The target is an ATP/GTP-binding protein from Streptomycetaceae, and its sequence here may be one domain of the whole: METPHLSGSLIVLVGPPGAGKSTYARRHFPTGRLCLDDYRQMATDNAADQSATPTAAQIQNLLLEARLARGLTTVVDSTNVLPHVRAGLLAHARYYQRPAVAILFELPLAICQARNAARTRQVPQDVVRELHQTTPTAEQLAIEGFTDIRTVDLAQTPAHLGGRTA
The binder is a minibinder of 84 residues, and its starting design reads: MRDKFKELEKRFEELKEEIKELPKSKDDGNFEEKRKKLLKAFDNFYEEFMKFLRSDLGGEDDRLLARMGKNLTQLFYLFFPYDI

The binder sits against a largely helical face of the target. Its second helix lies over the target's H84, A87, L90 and A91, with R94 and E144 close by. Its third helix reaches R94, Y95 and H92 at one end and L36, P54 and L82 at the other. Its C-terminal tail ends among Q50, T79, V123, V127 and L131. The surface is mixed: greasy patches edged by charged and polar side chains. Every structure and every effect on binding described here was computed with a structure prediction model; nothing was measured.

The first candidate carried L53I/R54A/R63H/L72H. In the starting design, the first parent sequence, L53 packed on the target's L90 and A91 while its backbone hydrogen-bonded to R94. R54 made only marginal contact with R94 and I143, R63 lay on Y95, and L72 covered H84. The candidate was predicted to bind much more weakly. The model could not place it with confidence, so its new contacts cannot be read, nor can the loss be pinned on one substitution.

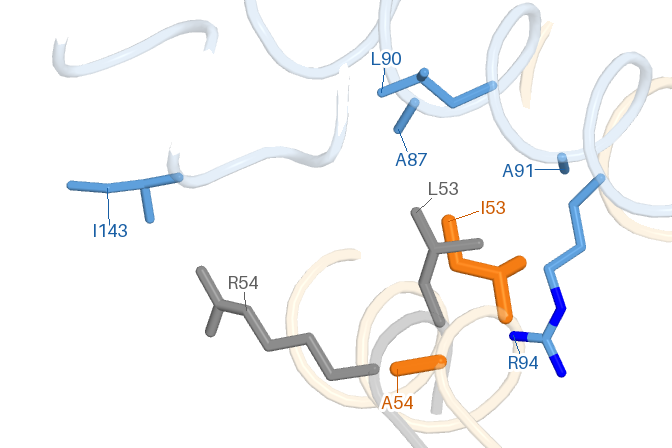
Close-up of L53I and R54A, with the old side chains in gray, the new ones in orange and the target's A87, L90, A91, R94 and I143 in blue. In every panel, a dashed line is a polar contact in that particular model; a bond that most other predictions lack is treated as absent in the text.

Next came L72A/T73W/I84H, again on the starting design. L72 covered the target's H84, T73 skimmed H84 and V85, and I84 in the tail packed on L82 and L131. These substitutions were expected to reduce affinity sharply. The pose was again too uncertain to interpret; shrinking L72 and putting a polar ring in place of I84 may both have cost greasy contact.

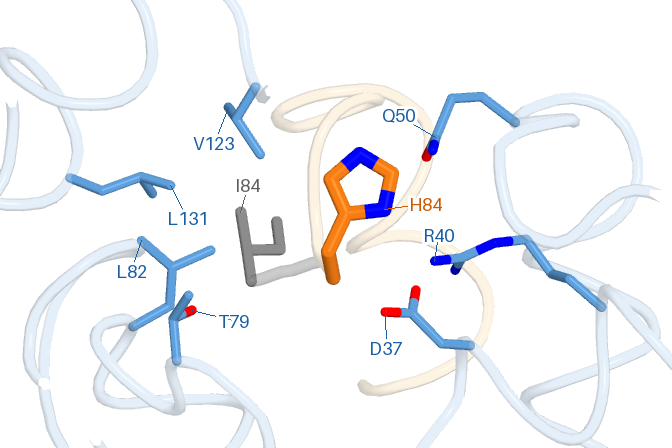
Close-up of I84H, laid onto the earlier design's pose, near the target's D37, R40, Q50, T79, L82, V123 and L131.

The third candidate combined Y46R/S55G/Y77H/Y82H. Y46 packed on the target's P83, H84 and A87, and the backbone of S55 hydrogen-bonded to R94. Y77 rested on L36, T53 and A57, and Y82 on Q50, P124 and V127. Binding was predicted to weaken greatly, with no reliable placement to examine. Three tyrosines were lost at once, which probably removed much aromatic surface, though their shares cannot be separated.

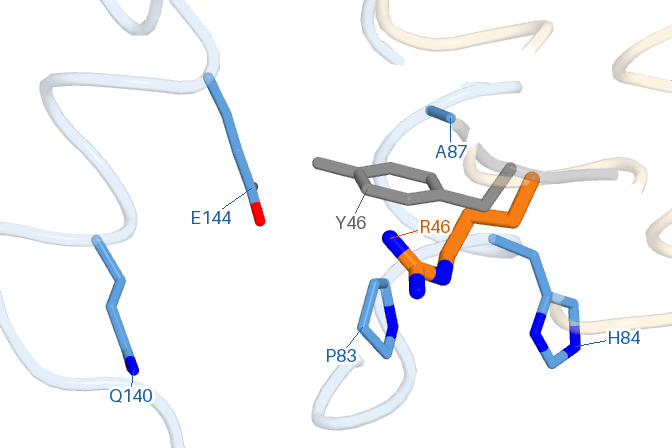
Close-up of Y46R beside the target's P83, H84, A87, Q140 and E144.

S55T/A66E/L72N/Y82N followed. The old S55 offered its backbone to the target's R94, A66 packed on A91 and H92, L72 on H84, and Y82 on Q50, P124 and V127. The model expected a large drop in affinity. T55 kept the backbone bond, and N72 exchanged packing for a side-chain hydrogen bond to the backbone of H84. E66 bonded to H92 but sat near the target's E65, a like charge, while N82 kept only Q50. Lost nonpolar contact at several positions is a plausible cause.

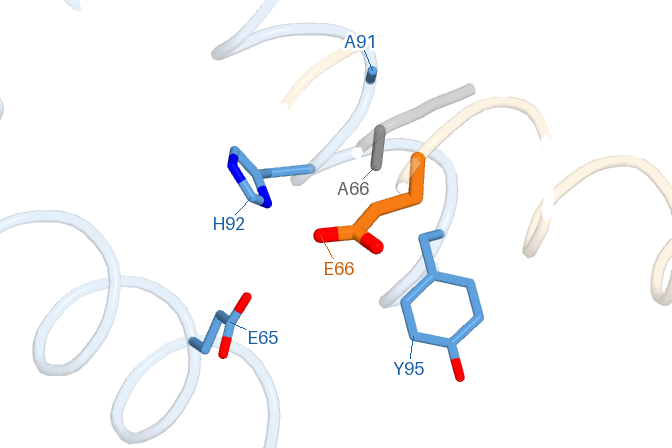
Close-up of A66E near the target's E65, A91, H92 and Y95.

Y82D was then tried alone on the starting design, where Y82 packed on the target's Q50, P124 and V127. It was predicted to bind more weakly. D82 only grazed Q50, and the other two contacts vanished. A small, charged side chain probably cannot replace the broad aromatic surface of tyrosine here.

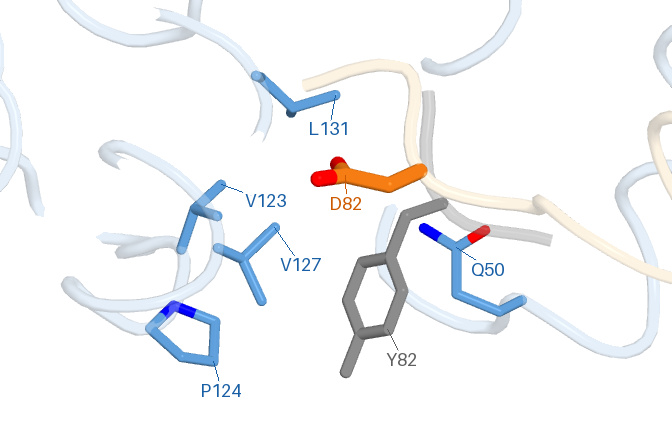
Close-up of Y82D near the target's Q50, V123, P124, V127 and L131.

Another single substitution, L53N, tested the leucine that packed on the target's L90 and A91. Affinity was expected to fall steeply. N53 kept the backbone hydrogen bond to R94 but lost the packing, and D62 elsewhere in the binder let go of R94 and Y95. The likely reason is that a polar side chain suits this greasy patch poorly, and the surviving backbone bond did not make up for it.

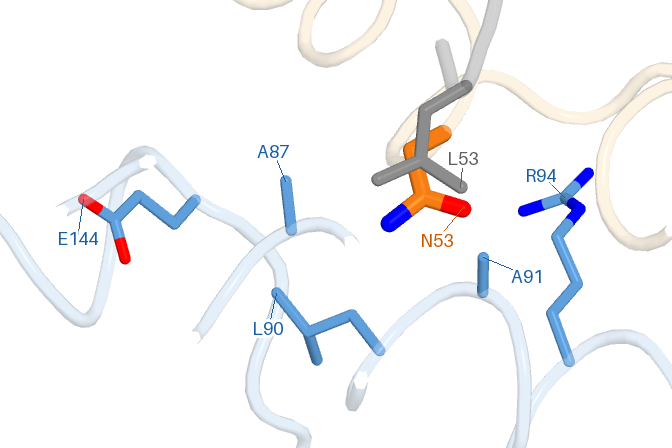
Close-up of L53N beside the target's A87, L90, A91, R94 and E144.

L53Y/R54I/T73I returned to the same helix. L53 had its packing on the target's L90 and A91 and its backbone bond to R94; R54 and T73 made only slight contact, with R94 and I143 and with H84 and V85. The candidate was predicted to bind far more weakly than the parent sequence. It had no trustworthy pose, so the contacts offer no explanation, although tyrosine's bulk at position 53 may have been hard to fit.

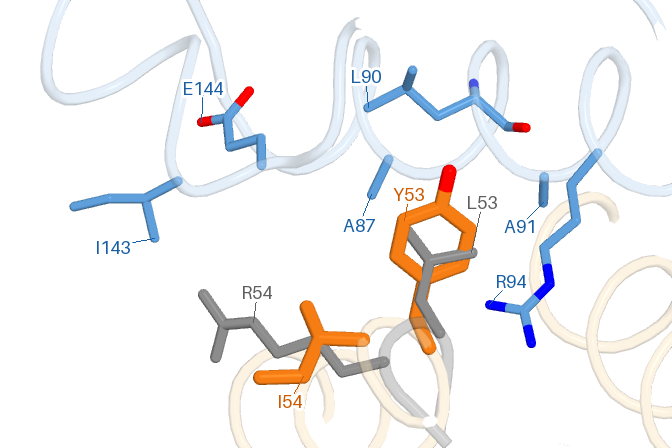
Close-up of L53Y and R54I near the target's A87, L90, A91, R94, I143 and E144.

The next set was L57Q/K70R/F76Y/F80Y. L57 packed on the target's R94, K70 on N61, and F76 on L82 and H84, while F80 had no lasting contact. Binding was predicted to weaken. Q57 still lay on R94, R70 added H92 and a salt bridge with the target's E65, Y76 gained a hydrogen bond to H84 but lost L82, and Y80 picked up L82. On paper that is a fair exchange, so the contacts do not explain the decline.

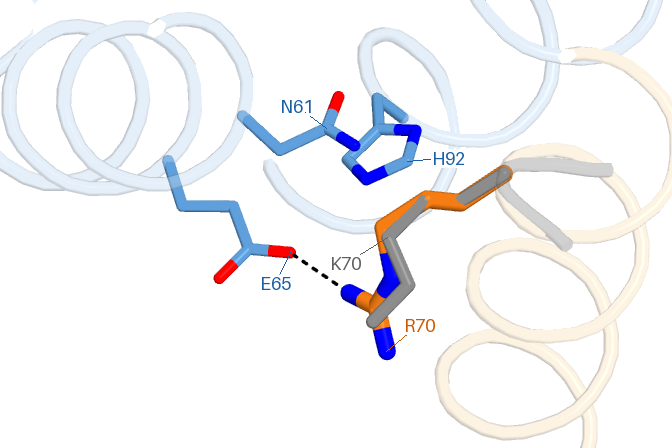
Close-up of K70R near the target's N61, E65 and H92.

G59N/R63K/I84N was also built on the starting design. G59 scarcely met the target's Y95, R63 packed on that same tyrosine, and I84 packed on L82 and L131. This candidate was predicted to bind more tightly. N59 now packed on Y95, K63 kept its place there, and N84 lay lightly among residues including D37, R40, Q50 and T79. A polar tail residue may suit those polar and charged neighbors, but the three substitutions were never separated. All three were carried forward in the new parent sequence.

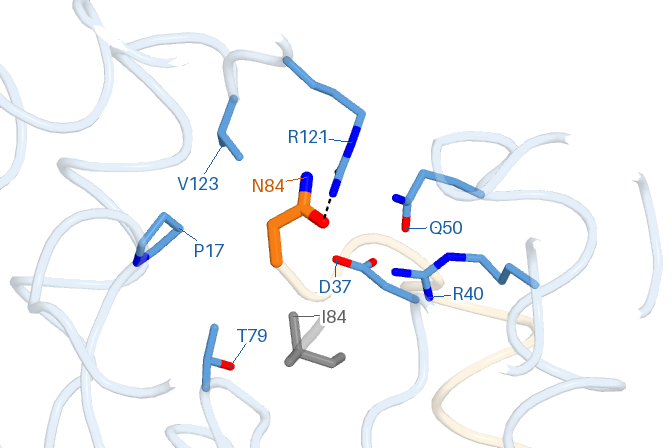
Close-up of I84N, with the old binder laid onto the new pose, near the target's P17, D37, R40, Q50, T79, R121 and V123.

On that parent came F42N/L53Q/D62E/Q74T. F42 packed on the target's H84 and bonded to it through its backbone; L53 packed on L90, A91 and R94, with its backbone bond to R94. D62 formed a salt bridge with R94 and touched Y95, and Q74 packed on Q58. The model predicted a severe loss of binding. N42 lost its hold on the target, and T74 made only light contact. Q53 kept L90 and A91 and bonded to the backbone of A87, while E62 preserved the salt bridge. Losing F42's nonpolar surface may have contributed.

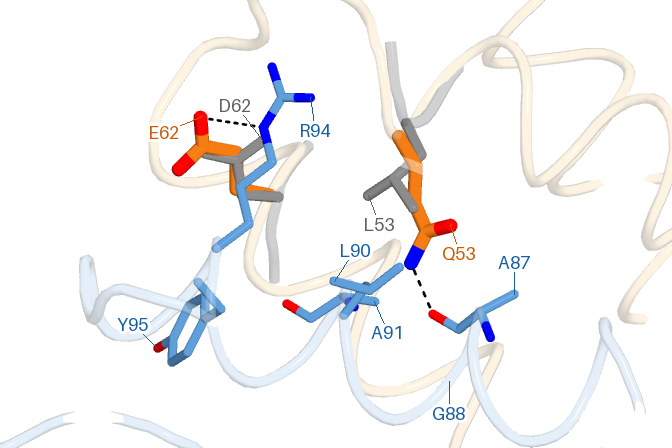
Close-up of L53Q and D62E near the target's A87, G88, L90, A91, R94 and Y95.

Y46F removed a single hydroxyl. In the parent sequence, Y46 packed on the target's P83, H84 and A87 and hydrogen-bonded to E144. The substitution was expected to reduce affinity. F46 kept all the packing but not the bond to E144, and R54 also lost its bond to the backbone of I143. Phenylalanine cannot make that side-chain hydrogen bond, which is the simplest explanation.

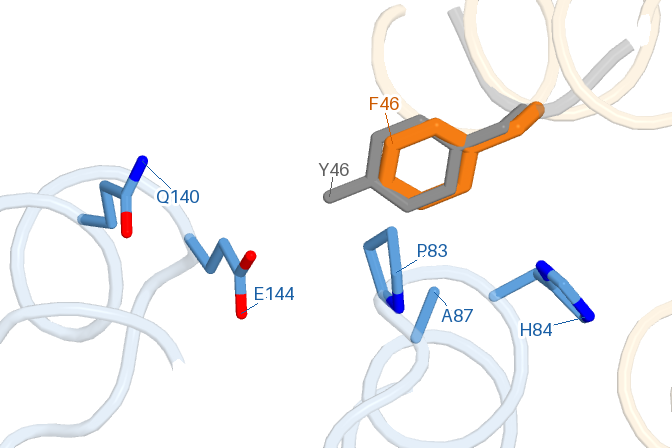
Close-up of Y46F beside the target's P83, H84, A87, Q140 and E144.

F42I/F49Y/D62L/L78H changed four contact positions. F42 packed on the target's H84 and bonded to it through its backbone, F49 packed on A87 and A91, D62 held R94 by a salt bridge and touched Y95, and L78 packed on P54. The set was predicted to strengthen binding. All four new residues kept their predecessors' packing, though the F42 backbone bond and the D62 salt bridge were gone. L62 may gain from nonpolar contact with R94 and Y95, but no single substitution can claim the credit. The four joined the parent sequence.

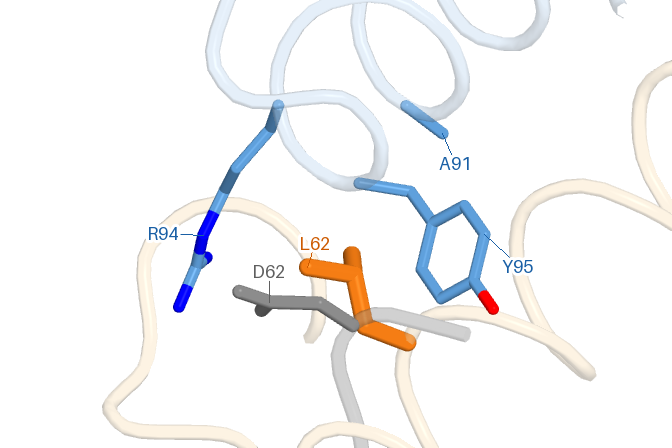
Close-up of D62L near the target's A91, R94 and Y95.

D56E lengthened an acidic side chain in the loop after helix 2, where D56 only brushed the target's R94. The longer version was predicted to bind more weakly. E56 brushed R94 just as lightly, and the one listed loss was Y49's packing on A91. Charge was unchanged, and the contacts give no clear reason.

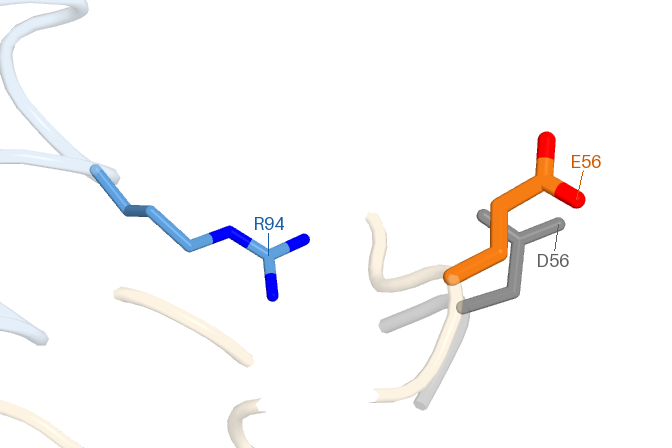
Close-up of D56E near the target's R94.

Y46F/Y82D/N84H brought two earlier substitutions together with a new one. Y46 packed on the target's P83, H84 and A87 and bonded to E144; Y82 packed on V123, P124 and V127; N84 packed on L36, with its backbone bonded to S78. Affinity was expected to drop. F46 lost P83 and the E144 bond, D82 merely grazed Q50, and H84 of the binder moved onto V123 and V127. The result fits the weaker binding predicted for Y46F and Y82D alone, and leaves N84H unresolved.

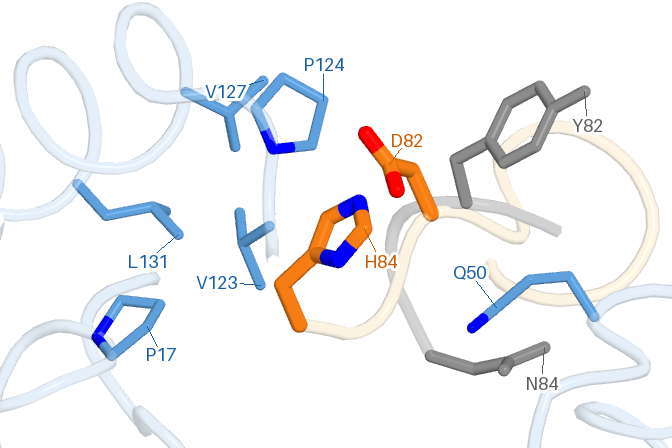
Close-up of N84H and Y82D, with the old binder laid onto the new pose, near the target's P17, Q50, V123, P124, V127 and L131.

L53Y/R54F/Y82R came next. L53 packed on the target's L90 and A91 and kept its backbone bond to R94, R54 bonded to the backbone of I143, and Y82 packed on V123, P124 and V127. Binding was predicted to be much weaker. Y53 retained every L53 contact and added packing on R94, F54 swapped its hydrogen bond for packing on E144, and R82 held nothing steadily. The loss of Y82's aromatic surface is a likely contributor.

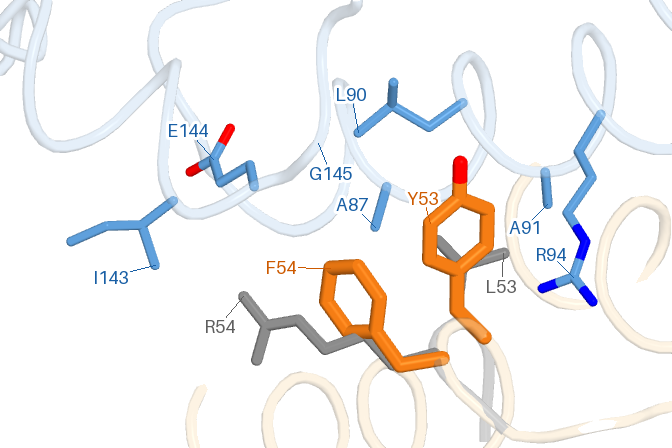
Close-up of L53Y and R54F near the target's A87, L90, A91, R94, I143, E144 and G145.

D83R reversed a charge in the tail. D83 packed on the target's L82, and its backbone hydrogen-bonded to T79. This lone substitution was predicted to enhance affinity. R83 kept the backbone bond, packed on V127 and L131, and formed a salt bridge with E130, replacing one that the binder's R35 had made. Pairing a positive side chain with the acidic E130 is the likely benefit. D83R was carried forward.

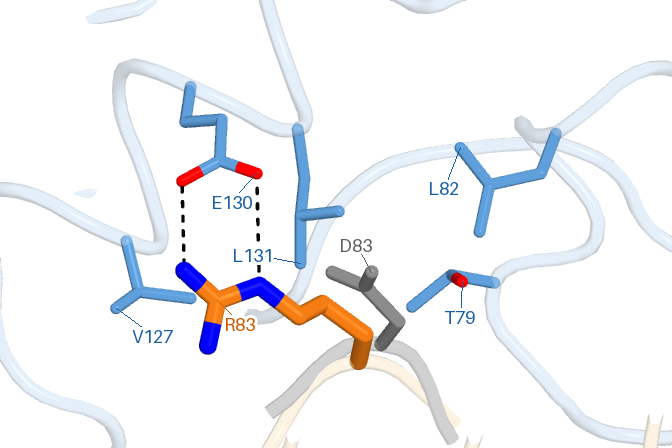
Close-up of D83R near the target's T79, L82, V127, E130 and L131.

That last candidate is the best of the series, predicted to bind far more tightly than the starting design. It differs by F42I/F49Y/G59N/D62L/R63K/L78H/D83R/I84N: MRDKFKELEKRFEELKEEIKELPKSKDDGNFEEKRKKLLKAIDNFYEEYMKFLRSDLGNEDLKLLARMGKNLTQLFYHFFPYRN

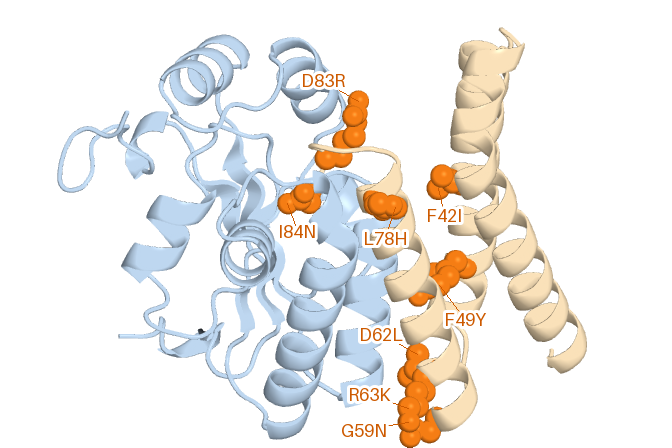
The whole final complex, with the target in pale blue, the binder in pale orange and the side chains that differ from the start as orange spheres.

Taken together, the predictions favor a binder that meets this target with a greasy core and a polar, positively charged tail. Position 53 carries the core: leucine suits L90 and A91, asparagine alone was costly, and isoleucine, glutamine and tyrosine appeared only in sets that fared badly. Position 46 favors tyrosine, which combines packing around H84 with a hydrogen bond to E144. Position 82 also favors tyrosine; aspartate alone weakened predicted binding, and asparagine, histidine and arginine never appeared in a successful set. At position 83, arginine suits the acidic E130 better than aspartate did. Asparagine at 59 and 84, lysine at 63, and the substitutions at 42, 49, 62 and 78 came in successful groups, so their individual worth remains open. Best avoided are polar replacements in the L90/A91 patch, loss of the tyrosines at 46 and 82, and the assumption that keeping a contact keeps the affinity: D56E looked harmless and was still predicted to bind more weakly.